# Fitting a minibinder to an exposed strand of a prolyl isomerase

An exposed β-strand poses two chemical problems at once. Its backbone offers hydrogen bonds only to a partner held in register, while the side chains around it, here largely methionine, leucine, phenylalanine and proline, form an uneven greasy surface bordered by charges. A binder has to pair with the strand and cover that surface without burying polar groups that have no partner. The target presenting this site was a peptidyl-prolyl cis-trans isomerase, and the design was a 69-residue minibinder.

Target sequence: MPIKKGDKVKVEYTGKLENGEVFDTSEGKEPLEFEVGSGKIIKGFDDALIGMEKNQEKDISLKPEEAYGEPKEELVKKLPKDKLPQDQDPKPGMMLFMKTPDGKQFPAKIKGVDDKEVTIDLNHPLAGKTLNFNIKVVDVSS

Starting binder sequence: MKVSVYFFVNDPVDVLLLQKIVNEIEEEVDDPEEFYFRLKEALSKYFKNFEARYKKNGDEVTFTFYIDQ

Predicted starting complex, target first:
């Protein structure tokens, strides 16, 4: 039975960046389980499942607009330097992941550093990137 | 107690992994000291080298990890 919106699926997948680096995989874990069209996963992955059948395997390439989108300039912010740990000097190009006491999580890229401030980019780490997936449907239920 | 956690890494893919690790441990552990211990334990499974810092200032606690820096 071809997959349609509303079906519950179990999929095995491996996601790679254009340089071949794996950024996510189901290998060694339970297959990913979700309802198609529920908005729980990125649009391009969800859309690619429509019309697939159990045991079918597919390679897809998702442009940013089908995945995490293009980077947004309004997500580039300046932060006082003393708000960050000072055990080592922050450097442009470093990736940062922060968790605040209220439970909010902020992935960031350090774009610049001066005497008093750090410029950070709060875009999703995969914003602007093309994502290549291998997908295998292992179960379909309605 | 107010807990802040910072990770410095080189690779954006590692940020995604760290987010998963933090979320998994956070569902199991409320105590900050146990969270710190569990976090160090998990990091040693994925990263060959990291430095960990623990700073406490009154009711505020900060955990900082420098991964492959």
């Amino acid at each position: 039975m071809p997959i349609k919106k509303g079906d519950k699926v179990k999929v095995e997948y491996t996601g790679k960046l254009e340089n071949g680096e794996v950024f996510d995989t189901s290998e060694g874990k339970e297959p990913l389980e979700f309802e198609v069209g529920s908005g729980k996963i990125i649009k391009g992955f969800d859309d690619a499942l429509i019309g697939m059948e159990k045991n079918q395997e597919k390679d897809i390439s998702l442009k940013p607009e089908e995945a995490y989108g293009e980077p947004k300039e309004e997500l580039v912010k300046k932060l006082p330097k003393d708000k960050l740990p000072q055990d080592q000097d922050p450097k442009p190009g470093m990736m940062l992941f922060m968790k605040t006491p209220d439970g909010k999580q902020f992935p960031a890229k350090i774009k610049g550093v001066d005497d008093k401030e750090v410029t950070i980019d709060l875009n999703h780490p995969l914003a602007g990137k093309t994502l290549n997936f291998n997908i295998k449907v292992v179960d379909v239920s309605s | 107690m107010k807990v802040s956690v910072y990770f410095f890494v080189n690779d954006p893919v590692d940020v995604l992994l760290l987010q998963k690790i933090v979320n998994e441990i956070e569902e199991e552990v409320d105590d900050p000291e146990e969270f710190y211990f569990r976090l160090k334990e998990a990091l040693s499974k994925y990263f060959k080298n990291f430095e960990a810092r623990y700073k406490k200032n009154g009711d505020e606690v900060t955990f900082t990890f420098y991964i492959d820096q």

All structures and outcomes here came from computation, and none was measured in an experiment.

In the starting model, binder V5, F7 and V9 on the first strand paired backbone to backbone with target K99, F97 and M95. The intervening binder residues, Y6 and F8, reached toward target P85 and L96. The binder's first helix lay across target F97 and extended to target F23, P125 and L126, while its other two strands met the target loop carrying D87 and Q88. Each step was made on the current lead, the best design up to that point, and judged against it.

## Step 1: F8V

With F8V, the binder was predicted to bind the target far less readily. The phenylalanine on the first strand had spanned target P85, M94 and L96. Valine still touched the latter two but fell short of the proline. Valine suits a strand well, so the likelier cause was the loss of a broad ring able to bridge the target's strand and its neighbouring loop. The starting design remained the current lead.

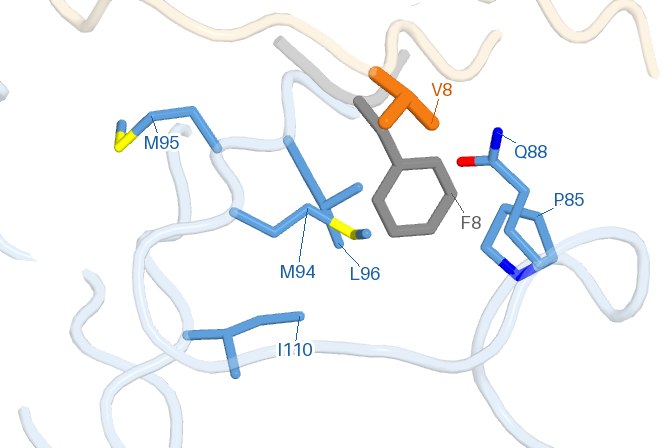
Binder F8V near target P85, M94 and L96, with the old side chain in gray, the new one in orange and target residues in blue. Here and below, any dashes link polar atoms that lie close in one sampled model; the text follows the consensus of the predictions, so the two can differ.

## Step 2: F7I

F7I gave what was likely a better binder than the current lead, by prediction. Both residues paired with the backbone of target F97 and rested against that residue. Elsewhere, binder V15 lost contact with target F97, and binder V22 with target K99, so the contacts offered no obvious reason for a gain. A β-branched residue may have steadied the strand or fitted more easily beside the target's ring. F7I was carried forward.

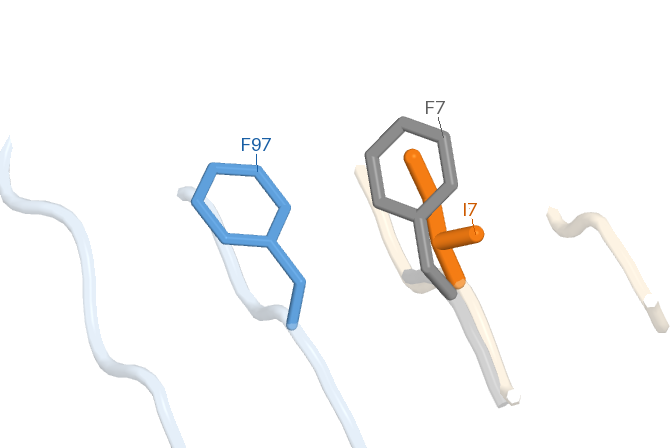
Binder F7I beside target F97.

## Step 3: V3A and D11S

No effect on affinity was expected from V3A with D11S. In the binder's N-terminal loop, V3 had only grazed target K99, T100 and P101, whereas alanine made a backbone hydrogen bond to K99. In the loop after the first strand, serine replaced a like-charge approach to target E21 with a hydrogen bond, and binder P12 picked up target P125. These contacts looked favourable, but may have gained little in competition with water. Neither change was kept.

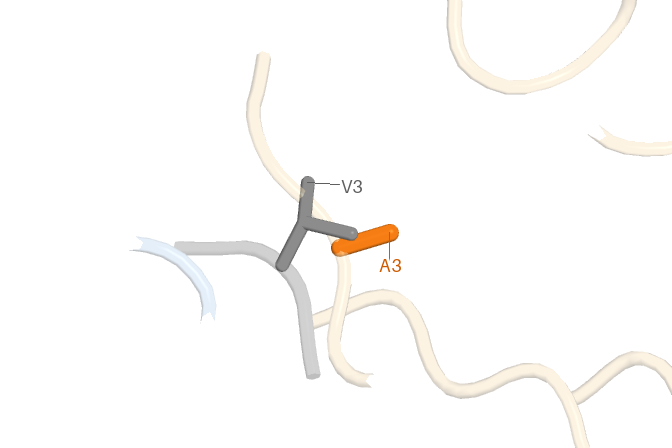
Binder V3A, with no target residue close enough to be drawn.

## Step 4: Y6F

The Y6F variant was computed to preserve affinity. Tyrosine on the first strand had hydrogen-bonded to the backbone of target K83 and lain against target L84, P85, L96 and M98. Phenylalanine gave up the hydrogen bond and retained all of that packing, which suggested that the ring did the useful work. The current lead stayed as it was.

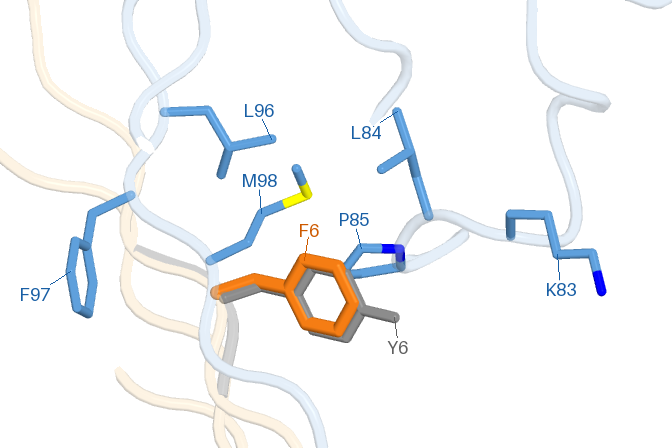
Binder Y6F among target K83, L84, P85, L96 and M98.

## Step 5: Y6F, V13A and K55R

Together, Y6F, V13A and K55R left the design a weaker binder in the prediction. Binder F6 lacked the bond to target K83 and this time also lost target L96. On the first helix, A13 kept target F23 but let go of target E21, while R55 on the second strand preserved the salt bridge to target D87. Since Y6F alone had been neutral, the shortened helix side chain was a reasonable suspect, though this step could not establish that. The set was dropped.

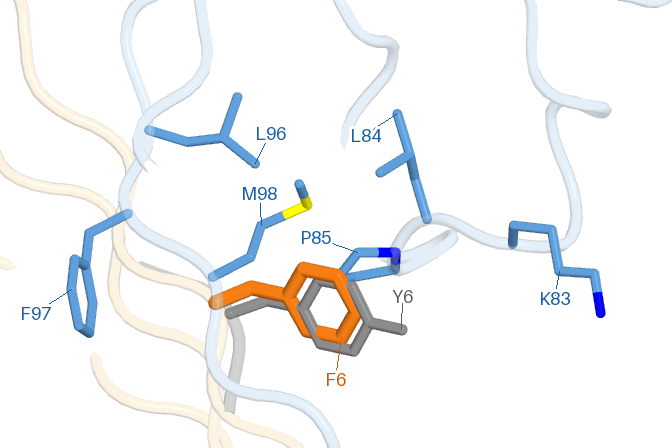
Binder Y6F in the three-change variant, with target K83, L84, P85 and M98.

## Step 6: L18K and N23Q

In the model, L18K with N23Q appeared to leave the binder much worse at binding the target. Both positions lay on the first helix, where L18 had touched target F97 and N23 had hydrogen-bonded to target Q105. The variant could not be placed reliably, so its contacts were unknown. Burying a lysine charge in this nonpolar region could be costly, but the longer amide at position 23 might also have contributed. Both changes were discarded.

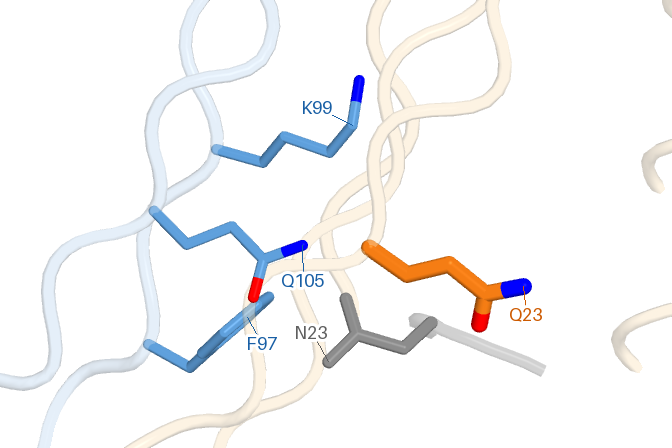
Binder N23Q, laid onto the earlier design's pose, near target F97, K99 and Q105.

## Step 7: K2Y, F8Q and Y66Q

Carrying K2Y, F8Q and Y66Q, the binder was expected to bind far less readily. In the current lead, binder K2 had touched target P101, binder F8 had covered target P85, L96 and I110, and Y66 on the binder's third strand had leaned on target D87 and Q88. No trustworthy arrangement emerged for the variant. Exchanging two rings for flexible amides probably removed important packing, consistent with F8V, although no single change could be blamed. None was retained.

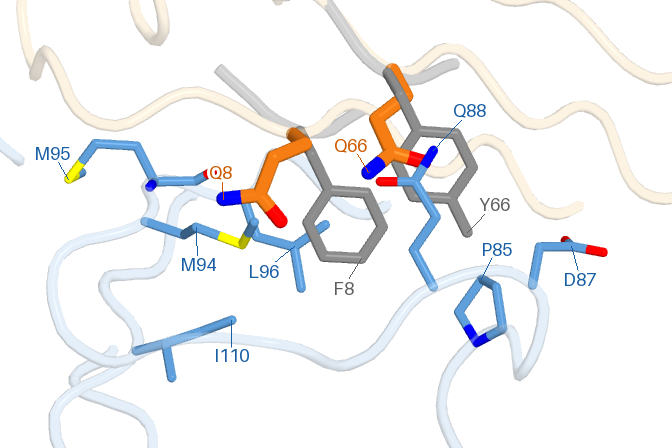
Binder F8Q and Y66Q, laid onto the earlier design's pose, with target P85, D87, Q88, L96 and I110.

## Step 8: K2R

K2R in the binder was predicted to be on par with the current lead. Arginine rested against target P101 as lysine had. Both offer a long aliphatic stem with a positive tip, and this loop contact apparently did not distinguish them. The change was not adopted at this step.

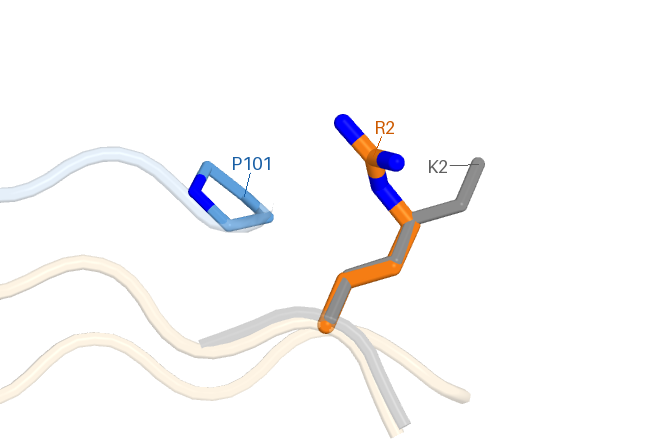
Binder K2R next to target P101.

## Step 9: V13A

The computed effect of V13A on affinity was detrimental. Valine near the start of the first helix had packed against target E21 and F23, whereas alanine only brushed F23. The two missing methyl groups seemed necessary to close the gap to that ring, and their loss could have accounted for the result of step 5. The binder kept V13.

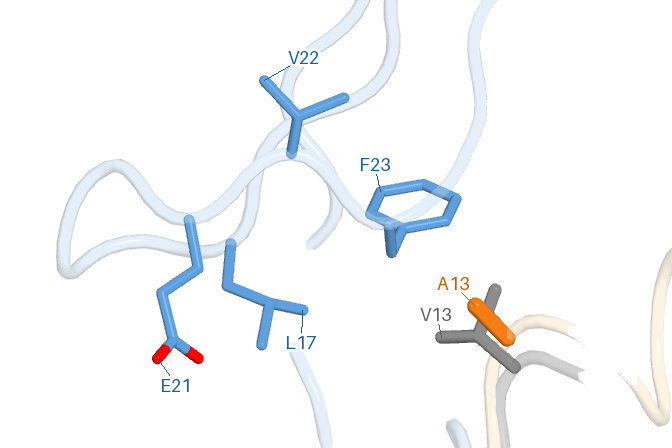
Binder V13A facing target L17, E21, V22 and F23.

## Step 10: K2P and L18K

K2P with L18K left the design a much weaker binder, as modelled. Binder K2 and L18 had contacted target P101 and F97 respectively, but the variant's position was too uncertain to read contacts from. L18K had now accompanied the same outcome with two different partners, which strengthened the case against lysine there without isolating it. Proline could also have constrained the N-terminal loop. The pair was set aside.

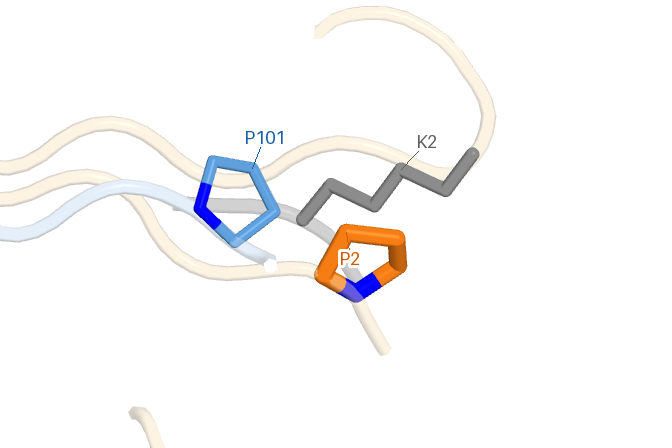
Binder K2P, laid onto the earlier design's pose, beside target P101.

## Step 11: V9F, L16N and K55N

In the model, V9F, L16N and K55N appeared to make the binder worse at binding. Binder F9 kept its pairing with target M95 and added packing on target L96 and F97. However, N16 on the first helix abandoned the leucine's contacts with target P125 and L126, and binder N55 lost the salt bridge to target D87, which binder R53 took up. Binder F8 also shifted from target P85 to P90. The larger ring apparently did not offset these losses and may have caused some of them. The current lead was unchanged.

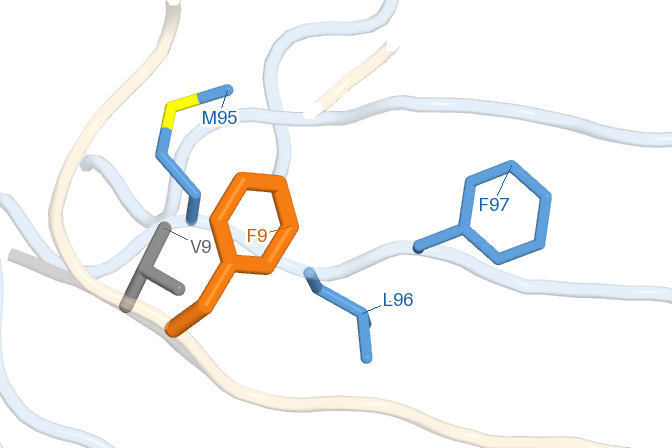
Binder V9F alongside target M95, L96 and F97.

## Step 12: V3A, Y6F and E41Q

The variant with V3A, Y6F and E41Q was predicted to enhance affinity. Binder A3 again replaced a glancing contact with a backbone hydrogen bond to target K99, and binder M1 now bonded to and packed against the same lysine. Binder F6 kept the ring contacts without the bond to target K83, while binder K2 and L18 drew away from target P101 and F97.

Position 41, on the binder's second helix, had no steady contact before or after, so removing its charge could only have acted indirectly. V3A and Y6F had each appeared in neutral variants, and the credit belonged to the combination. All three changes entered the current lead.

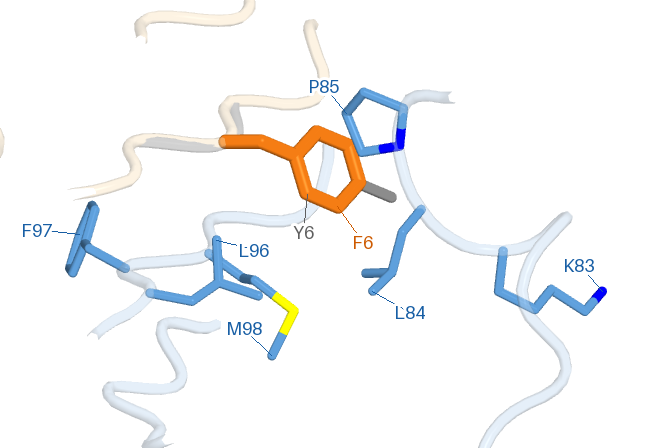
Binder Y6F in this combination, surrounded by target K83, L84, P85, L96 and M98.

## Step 13: V5Y, I7F and L16V

With V5Y, I7F and L16V, the binder was computed to bind less readily. The two strand positions kept their pairing and packing with target K99 and F97. Binder L16 had reached target H124, P125 and L126, but valine reached only L126, and the bonds from binder M1 and A3 to target K99 disappeared. Reversing F7I and putting a shorter, less helix-friendly residue at position 16 were both plausible costs. The changes were not kept.

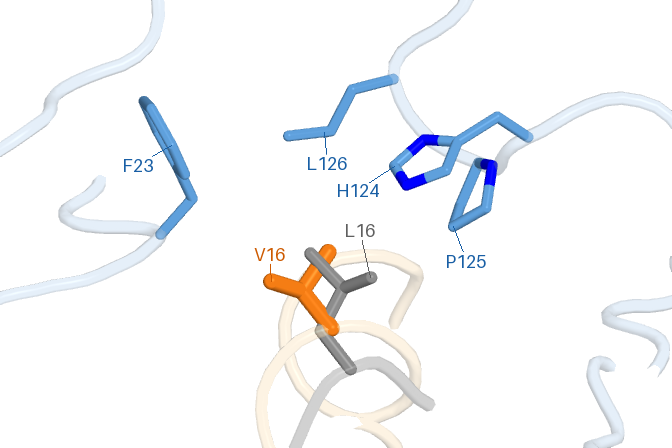
Binder L16V near target F23, H124, P125 and L126.

## Step 14: V9I, L16K and V22L

The expected effect of V9I, L16K and V22L on affinity was unfavourable. Binder I9 held target M95 and binder L22 held target F97, much as the valines had. Binder K16, however, made no lasting contact with the target's H124–L126 loop, and binder P12 lost target M95. Replacing a well-seated leucine with a charge that prefers water was the most likely cause, though it was not tested alone. The current lead stood.

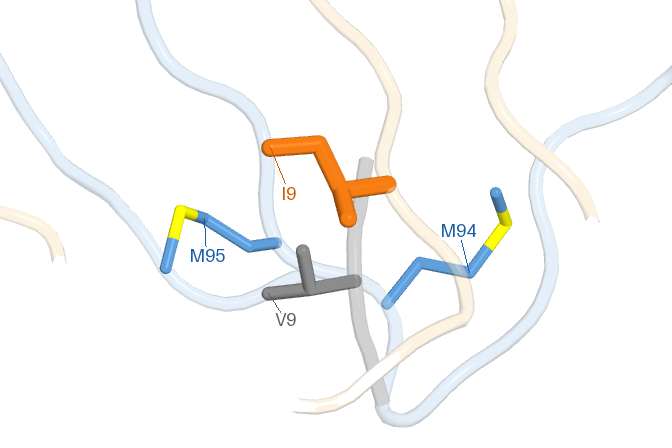
Binder V9I beside target M94 and M95.

## Step 15: V22Q

V22Q left the design about an equally good binder in the prediction. On the first helix, glutamine preserved valine's packing on target F97 and added a hydrogen bond to target K99. Meanwhile, binder M1 and A3 lost their bonds to that lysine, so one way of engaging it may simply have replaced another. The binder retained V22.

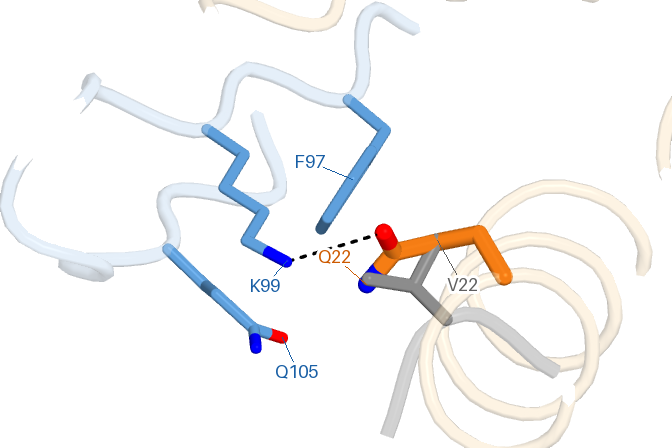
Binder V22Q with target F97, K99 and Q105.

## Step 16: K2R and L18A

In the model, K2R with L18A appeared to leave the binder better at binding the target. Position 2 only skimmed target P101 with either side chain. Binder L18 had no longer been making steady contact, yet the smaller alanine touched target F97. Binder V15 gained target L96 and F97, and binder P12 gained target P125, although binder F6 and I7 lost packing on target L96 and F97 respectively.

A small, helix-favouring residue may have let the helix settle closer. K2R had been neutral on an earlier lead, which made L18A the likelier contributor, but it was never tried alone. Both were carried forward.

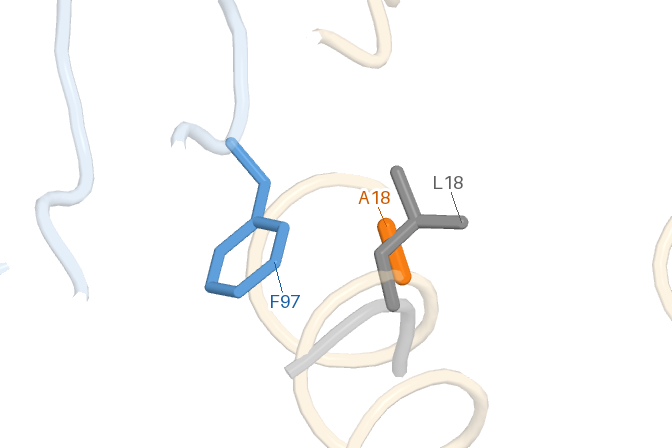
Binder L18A next to target F97.

## Step 17: A3L, F6W and L16E

With A3L, F6W and L16E, the binder was predicted to bind far less readily. Binder L3 lost the backbone bond to target K99, as did binder M1. Tryptophan spread further than phenylalanine, adding target K83 and L96, but binder E16 retained only a faint touch on target H124 from the leucine's footprint. A carboxylate is expensive to strip of water and probably suited the target's proline and leucine poorly, although the other changes may have shared the cost. All were dropped.

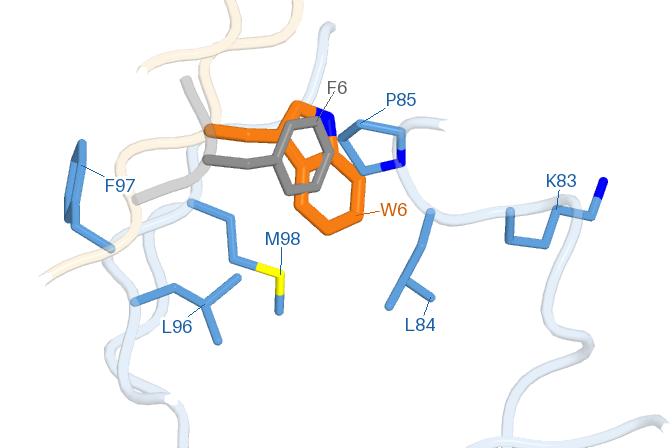
Binder F6W among target K83, L84, P85, L96 and M98.

## Step 18: R53K

R53K in the binder was modelled as likely on par with the current lead. On the second strand, lysine lay against target D87 as arginine had. Either long, positive side chain seemed adequate beside this acidic residue, and R53 was retained.

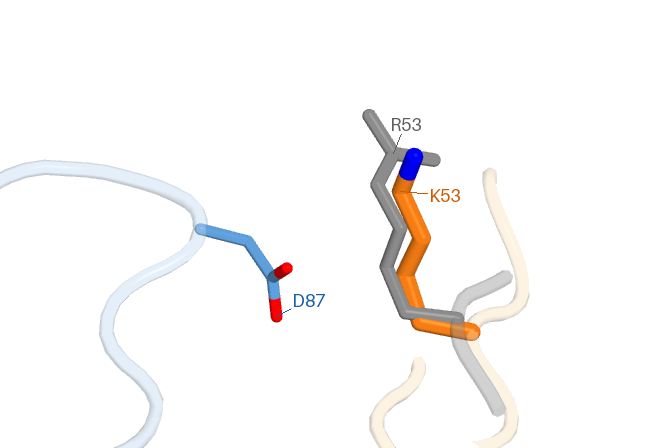
Binder R53K beside target D87.

## Step 19: N10D, V13W and Q19K

The predicted effect of N10D, V13W and Q19K on affinity was strongly detrimental. Binder loop position 10 hardly met target M95 in either form. Binder W13 kept target F23 but exchanged target L17 and E21 for L126, and binder V15 came away from target P125. Binder K19 still lay on target F97 but lost the glutamine's hydrogen bond to target Q105. A bulky indole displacing the helix and the missing bond were both possible explanations. None of the changes was kept.

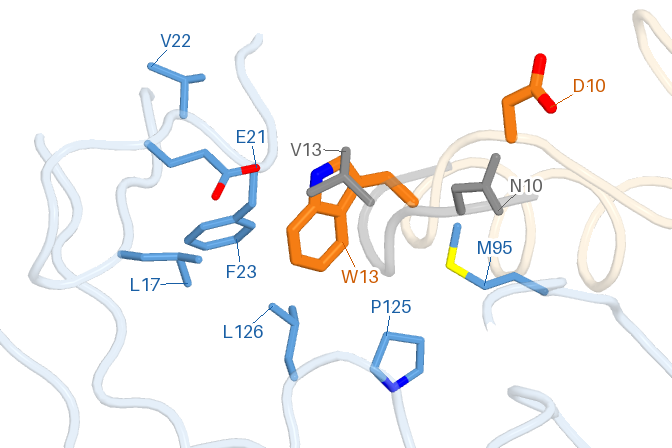
Binder V13W and N10D with target L17, E21, F23, M95, P125 and L126.

## The final design: K2R, V3A, Y6F, F7I, L18A and E41Q

The best design overall was the one from step 16. It was predicted to bind far better than the starting design, and its interface was modelled with confidence.

Final binder sequence: MRASVFIFVNDPVDVLLAQKIVNEIEEEVDDPEEFYFRLKQALSKYFKNFEARYKKNGDEVTFTFYIDQ

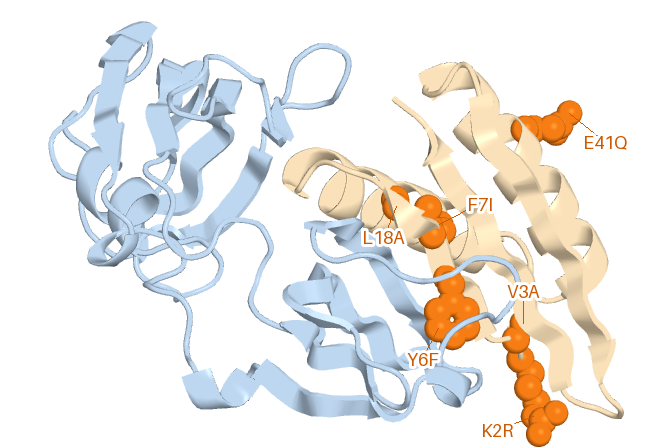
The whole final complex, with the target in pale blue, the binder in pale orange and side chains that differ from the start as orange spheres.

## What this target wanted from a binder

The predictions favoured a binder strand paired through positions 5, 7 and 9 with target K99, F97 and M95, with isoleucine preferred over phenylalanine at 7. Binder position 8 did best with its phenylalanine against target P85 and L96, and shrinking it to valine was very costly. At binder position 6, phenylalanine served as well as tyrosine.

On the binder's first helix, the predictions favoured nonpolar side chains of the appropriate size: valine at 13 against target F23, leucine at 16 against target H124, P125 and L126, and alanine at 18 beside target F97. Alanine was apparently too small at 13. Every variant that replaced L16, put lysine at 18 or put tryptophan at 13 fared worse, so these were changes to avoid, with the caution that each came alongside others.

Around the edge, the favoured design kept the hydrogen bonds from binder Q19 and N23 to target Q105 and the salt bridge from binder E26 to target K99, though none was tested in isolation. Lysine and arginine were interchangeable at binder positions 2 and 53, and an added hydrogen bond did not reliably improve predicted binding. The predictions mainly favoured keeping the strand paired and the nonpolar surfaces closely fitted, with charges left at the rim.